Side-chain replacements in a minibinder against a bacterial S4 domain protein

The starting design was a helical minibinder of 93 residues, modelled with its second and third helices lying against a bacterial RNA-binding S4 domain-containing protein. All structures and binding outcomes described here were predicted by computer, and none was measured.

Target sequence: MQEIKISTEFIKLDQFLKFTGEIGTGGQAKELILDGQVKVNGEVEERRGKKLYPGDKVEFLGLVFVVA

Starting binder sequence: PSETEEVLMFLRLKYLEYRRRRAAGGGEEELMMIRRYAEQLEVFQHFHREVEEDARRPAGGRGRRRARRRRASFRIIRNMLLRAARARRAAAA

Modelled complex:
Amino acid sequence: MQEIKISTEFIKLDQFLKFTGEIGTGGQAKELILDGQVKVNGEVEERRGKKLYPGDKVEFLGLVFVVA
Amino acid sequence: PSETEEVLMFLRLKYLEYRRRRAAGGGEEELMMIRRYAEQLEVFQHFHREVEEDARRPAGGRGRRRARRRRASFRIIRNMLLRAARARRAAAA
């Protein structure tokens, strides 16, 4: 589990995946999200623009990140 | 070996490595790594099967767009995992 600090009120899911450093581009993040490979707070999220706030948990490919 | 085989071998070896560490008294970190590699294996093998199935039975219309999406996801996942596998070998050398 890895905490990812943000300096804004929220970050969009596709931007967050890119920000983790695991996904190279926003387009790649979008493809994974639309394909149902990403969970937010335990549930599959397919909206690439989902707003994430501190405390939200993002999971993909067995990796776990927490917005901080 | 092919890039697909390279990824599978890496994931299986890492999975078995952490299973062994867990059995030898490893804690929460080892359990977390077991879950990570097990999920990566499952997802990767699922996509590989689906992409091969799509190639054997080409679809039209909406089915073609879905097949294209699966191929894109597979390539993204494979490239991620291949990079991790090769980075681990470079560090071990």

On binder helix 2, R36, E39, Q40 and V43 covered the target's L61, G62 and L63, while F47 lay against target D35 and Q37. On helix 3, R69, S73 and I76 faced a target helix bearing the acidic E31 and D35, and I77 and M80 reached target L61. Each round altered the best design so far, called the parent.

Round 1 tried R69→M/S73→R, and the modelled interaction got weaker. In the parent, R69 formed a salt bridge with target E31, and S73 hydrogen-bonded to target D35. Methionine cannot pair charges and arginine is much longer than serine, so either could have hurt. The variant could not be placed reliably, leaving its contacts unknown.

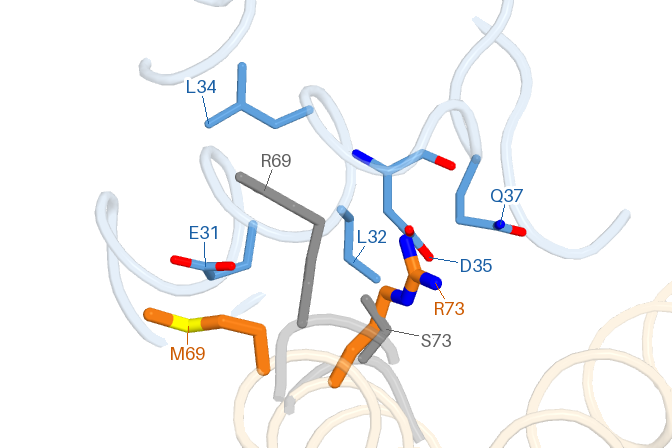
R69→M/S73→R overlaid on the parent's pose near target E31 and D35, with old side chains gray, new ones orange and target residues blue. Each close-up shows one of several predicted models, with close polar atoms joined by dashes; the text counts only contacts that most of the models share.

In round 2, E39→L/I76→L was disfavored by the calculation. E39 had rested on target G62, and I76 on target Q28, E31 and L32. Leucine removes a charge at the first site and shifts the branching at the second, but no dependable pose emerged to show which mattered.

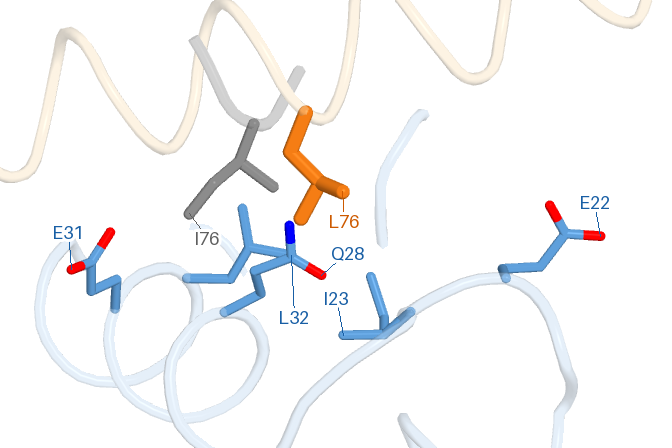
I76→L beside target Q28, E31 and L32.

Q40→F/R69→L, in round 3, was predicted to be damaging. Q40 had hydrogen-bonded to the backbone of target L61. Phenylalanine's side chain cannot make that bond, nor can leucine keep the salt bridge to target E31. Both losses are plausible causes, though the variant's placement was uncertain.

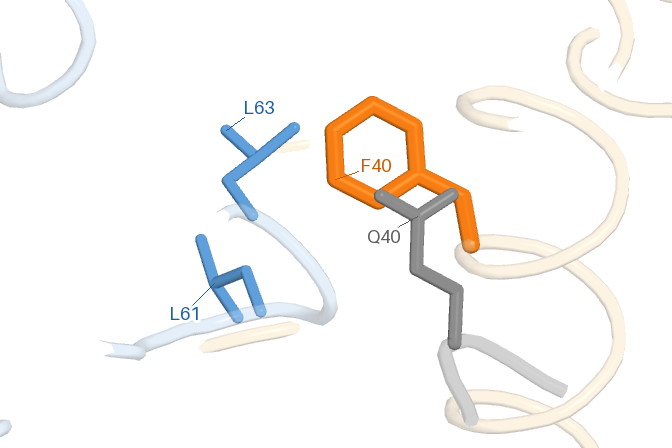
Q40→F beside target L61 and L63.

Round 4 made the single replacement I76→M, which weakened the modelled interaction. No clear binding arrangement remained. Compact, branched isoleucine may fit against target Q28, E31 and L32 better than a long, flexible chain does.

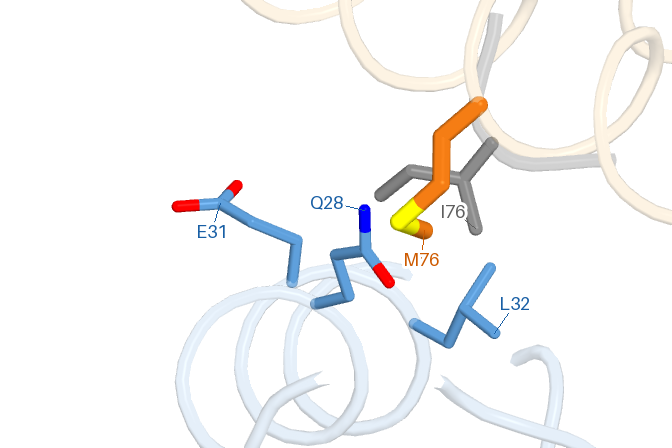
I76→M overlaid on the parent's pose near target Q28, E31 and L32.

Round 5 combined R36→W/R69→D/I76→L, and the calculation disfavored it. R36 had lain along target G62 and L63. Aspartate at 69 would put a negative charge near target E31 and D35, a likely repulsion, but without a trustworthy pose its effect could not be told from the other two.

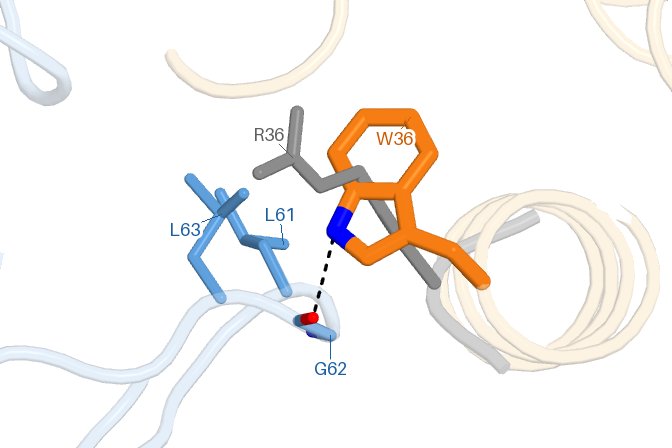
R36→W beside target L61, G62 and L63.

With S73→D/M80→A in round 6, the modelled interaction became weaker, and the binder had no settled position. M80 had touched target E22, I23 and L61, a span too wide for alanine. Aspartate at 73 would also swap a hydrogen-bond donor for a like charge facing target D35.

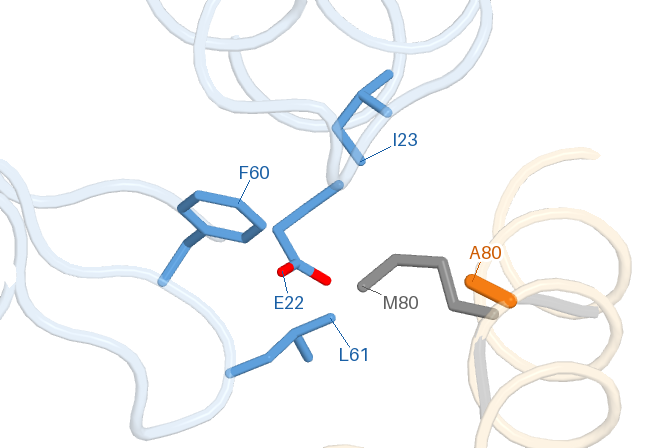
M80→A overlaid on the parent's pose near target E22, I23 and L61.

Round 7, Q40→I/R69→L/S73→W, was predicted to be damaging. The polar partners of the target's L61 backbone, E31 and D35 all gave way to largely hydrophobic groups. The new contacts could not be read, but extra greasy surface apparently did not compensate.

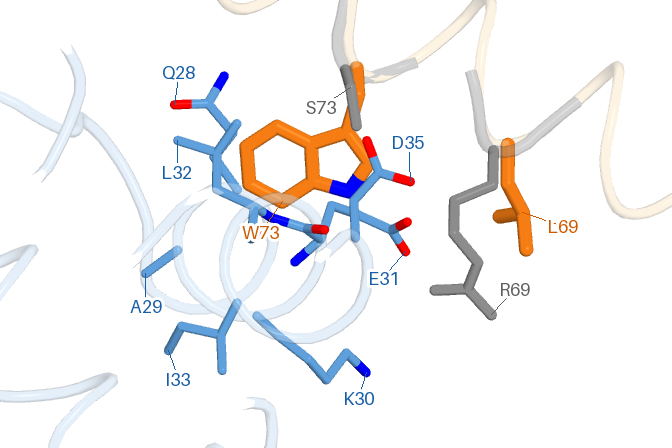
S73→W and R69→L overlaid on the parent's pose near target E31, L32 and D35.

Q40→Y/F47→Q/R69→Q followed in round 8 and was disfavored by the calculation. Glutamine at 69 can hydrogen-bond but offers target E31 no opposite charge, while position 40 gained a ring and position 47 lost one. With the pose in doubt, the cause stayed open.

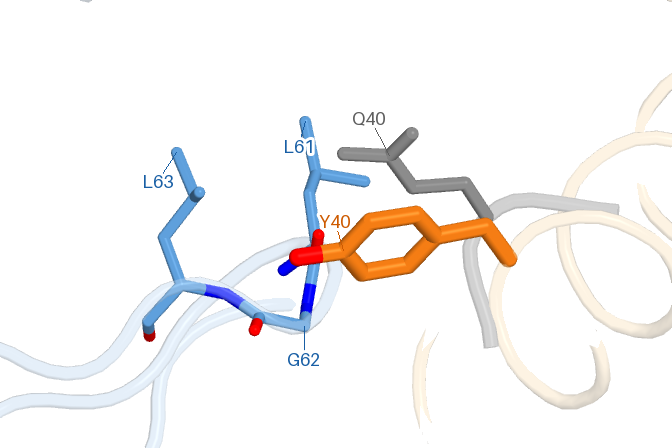
Q40→Y overlaid on the parent's pose near target L61, G62 and L63.

Round 9 introduced R36→P/F47→Y/I76→L and gave a weaker modelled interaction. Proline tends to disrupt helices and may have disturbed helix 2 where it met target G62 and L63. There was no reliable complex to confirm this, and the other replacements may have contributed.

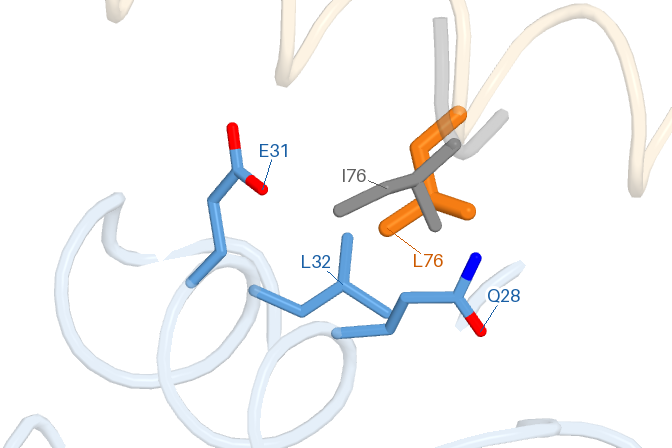
I76→L with target Q28, E31 and L32.

In round 10, R36→Y/R69→H/S73→R was predicted to be damaging. Histidine is shorter than arginine and mostly neutral, making it a doubtful partner for target E31. As in round 1, an arginine at 73 did not rescue a variant lacking R69, and the binding geometry was unresolved.

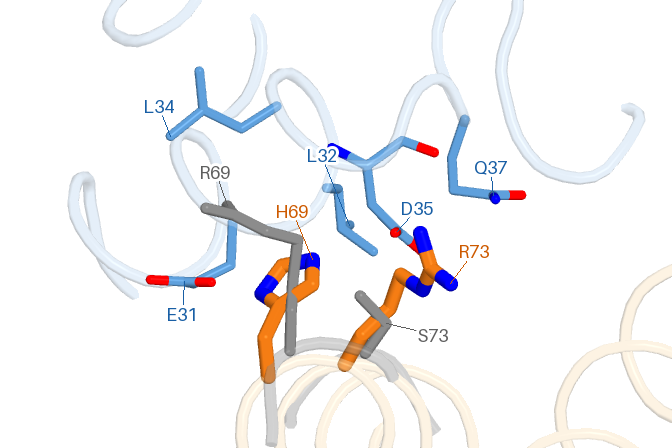
S73→R and R69→H overlaid on the parent's pose near target E31, L34 and D35.

Round 11 tested R36→E alone, and the modelled interaction weakened. R36 had touched the uncharged target residues G62 and L63, and the variant had no convincing pose, so the contacts do not explain the result. Glutamate's shorter reach or its charge near an acidic surface might be responsible.

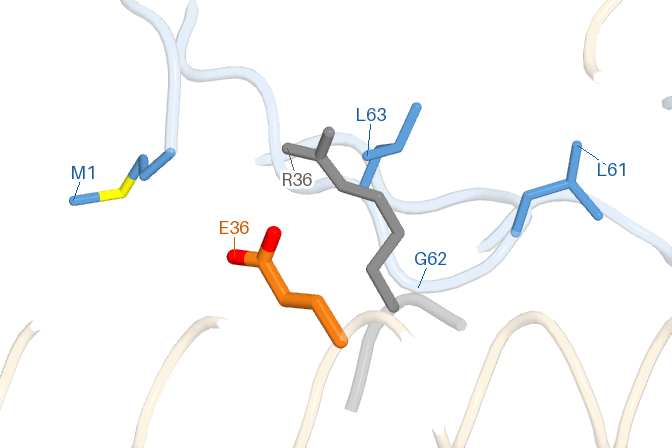
R36→E beside target M1, L61, G62 and L63.

Round 12 brought R36→F/E39→K/R69→P, which the calculation disfavored. Residues facing target G62 changed character, while proline removed the partner of target E31 and may have bent helix 3. This variant also lacked a credible placement, and the starting design remained the parent.

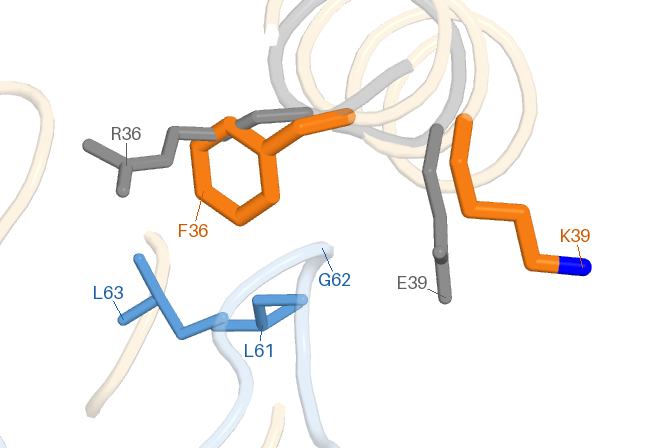
R36→F and E39→K overlaid on the parent's pose near target L61, G62 and L63.

Round 13 tried L13→R/I77→M, and the modelled interaction got much stronger. Position 13, on helix 1, had no lasting target contact before or after. I77 had touched target L32 and L61, whereas M77 rested on L61 alone.

The surrounding interface shifted too. Binder Q40 now met target G62, F47 met L61, and M80 met L63. Binder R36 no longer leaned on target G62, nor Q40 on L61, nor I76 on E31. Flexible methionine may have let the helices settle better around the target loop, though an indirect effect of R13 cannot be excluded. Both replacements were carried forward.

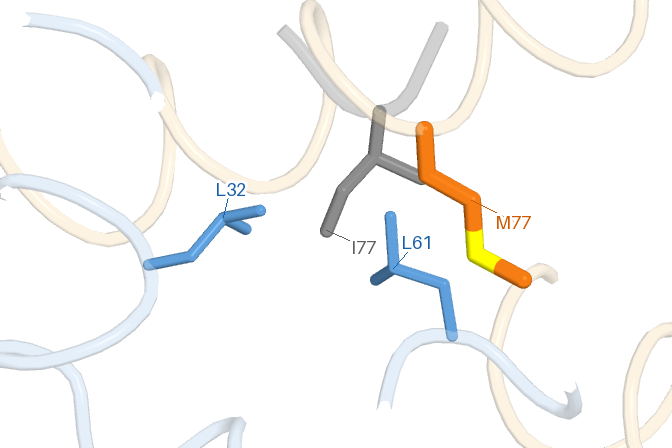
I77→M beside target L32 and L61.

In round 14, R83→M was predicted to be severely damaging. The parent's R83 hydrogen-bonded to the backbone of target E22, while M83 made no consistent contact. Binder F47 also lost touch with target L61. The arginine probably helped hold this end of helix 3 in place, and it was kept.

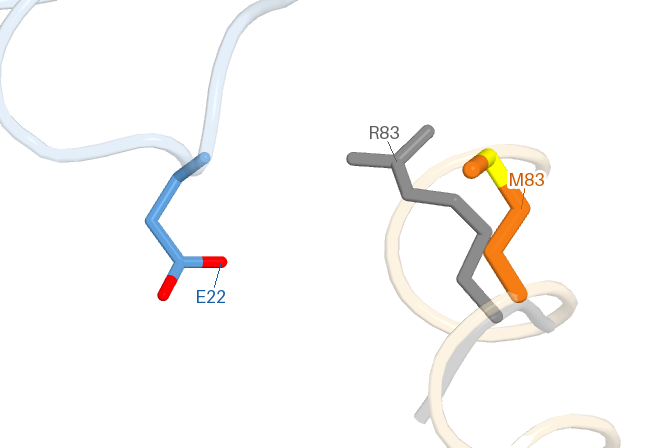
R83→M beside target E22.

M32→V/S73→M, in round 15, was strongly disfavored by the calculation. Binder M32 had only grazed target M1, and valine made no stable contact. M73 lay against target E31, L32 and D35 but gave up serine's hydrogen bond. Binder F47 also left target L61, and R69 left target L34, suggesting that the bulkier residue displaced its neighbors. The parent was unchanged.

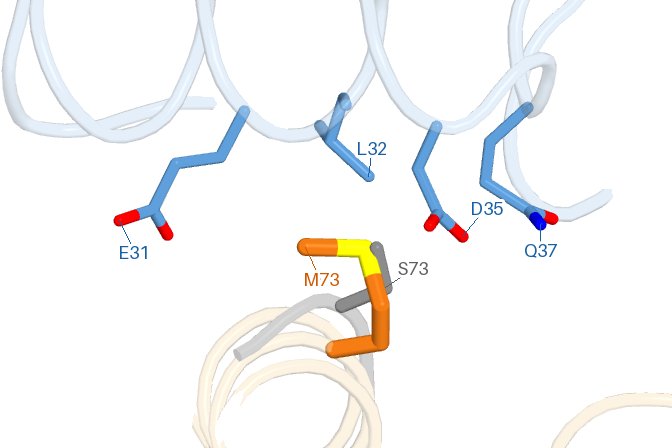
S73→M beside target E31, L32, D35 and Q37.

Round 16 combined M32→E/F47→L/S73→T and was predicted to be advantageous. Binder E32 made no persistent contact, and L47 only brushed target Q37, where F47 had covered Q37 and L61. T73 kept the hydrogen bond to target D35 and added contact with target L32 and Q37. These contacts did not establish which replacement helped. The variant became the parent.

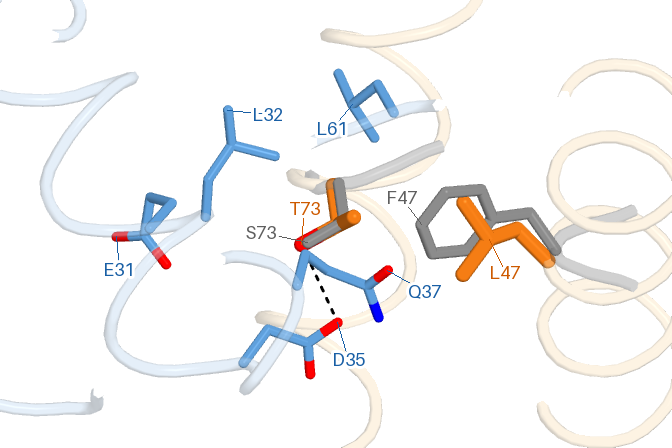
S73→T and F47→L near target L32, D35, Q37 and L61.

Round 17 made the reversal T73→S, and the modelled interaction grew stronger. Serine gave up the contact with target L32 and Q37 but held the hydrogen bond to D35, so threonine's extra methyl group may have crowded the site. The previous gain therefore appears to have come from M32→E, F47→L or both, for reasons the contacts do not reveal. Serine was kept.

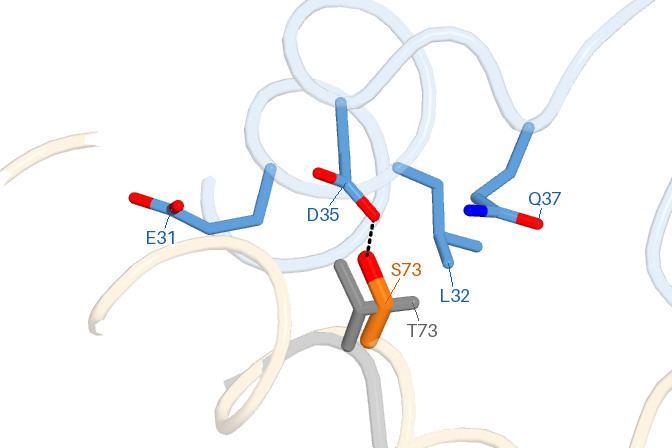
T73→S beside target E31, L32, D35 and Q37.

The round 17 design was the best overall. It differed from the start by L13→R/M32→E/F47→L/I77→M, and its modelled interaction was much stronger, with a confidently predicted interface.

Final binder sequence: PSETEEVLMFLRRKYLEYRRRRAAGGGEEELEMIRRYAEQLEVFQHLHREVEEDARRPAGGRGRRRARRRRASFRIMRNMLLRAARARRAAAA

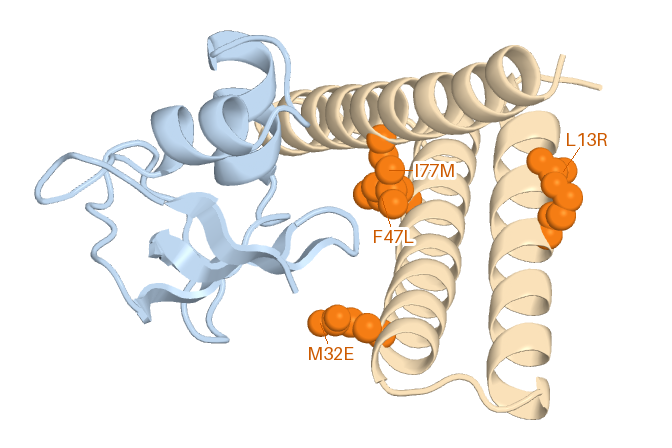
The final complex, with the target pale blue, the binder pale orange and side chains that differ from the start as orange spheres.

Against this target's acidic helix, the predictions favor arginine at binder position 69 to pair with E31 and a small serine at 73 to hydrogen-bond to D35. Beside them, binder A72 sits against target E31, and branched I76 suits target Q28 and L32. Around the target's L61 to L63 stretch, the favored design has methionines at 77 and 80, R36 and E39 alongside, and Q40 bonding to the backbone. Arginine is also preferred to methionine at 83, although its bond to target E22 was not among the final design's main contacts. M77 was favored together with R13, and L47 together with E32, so those are best kept as pairs.

The predictions argue most directly against glutamate at 36, threonine at 73, and methionine at 76 or 83. Replacing Q40 or R69, putting a bulky or acidic residue at 73, and adding proline to an interface helix were also disfavored, though only in combination with other replacements.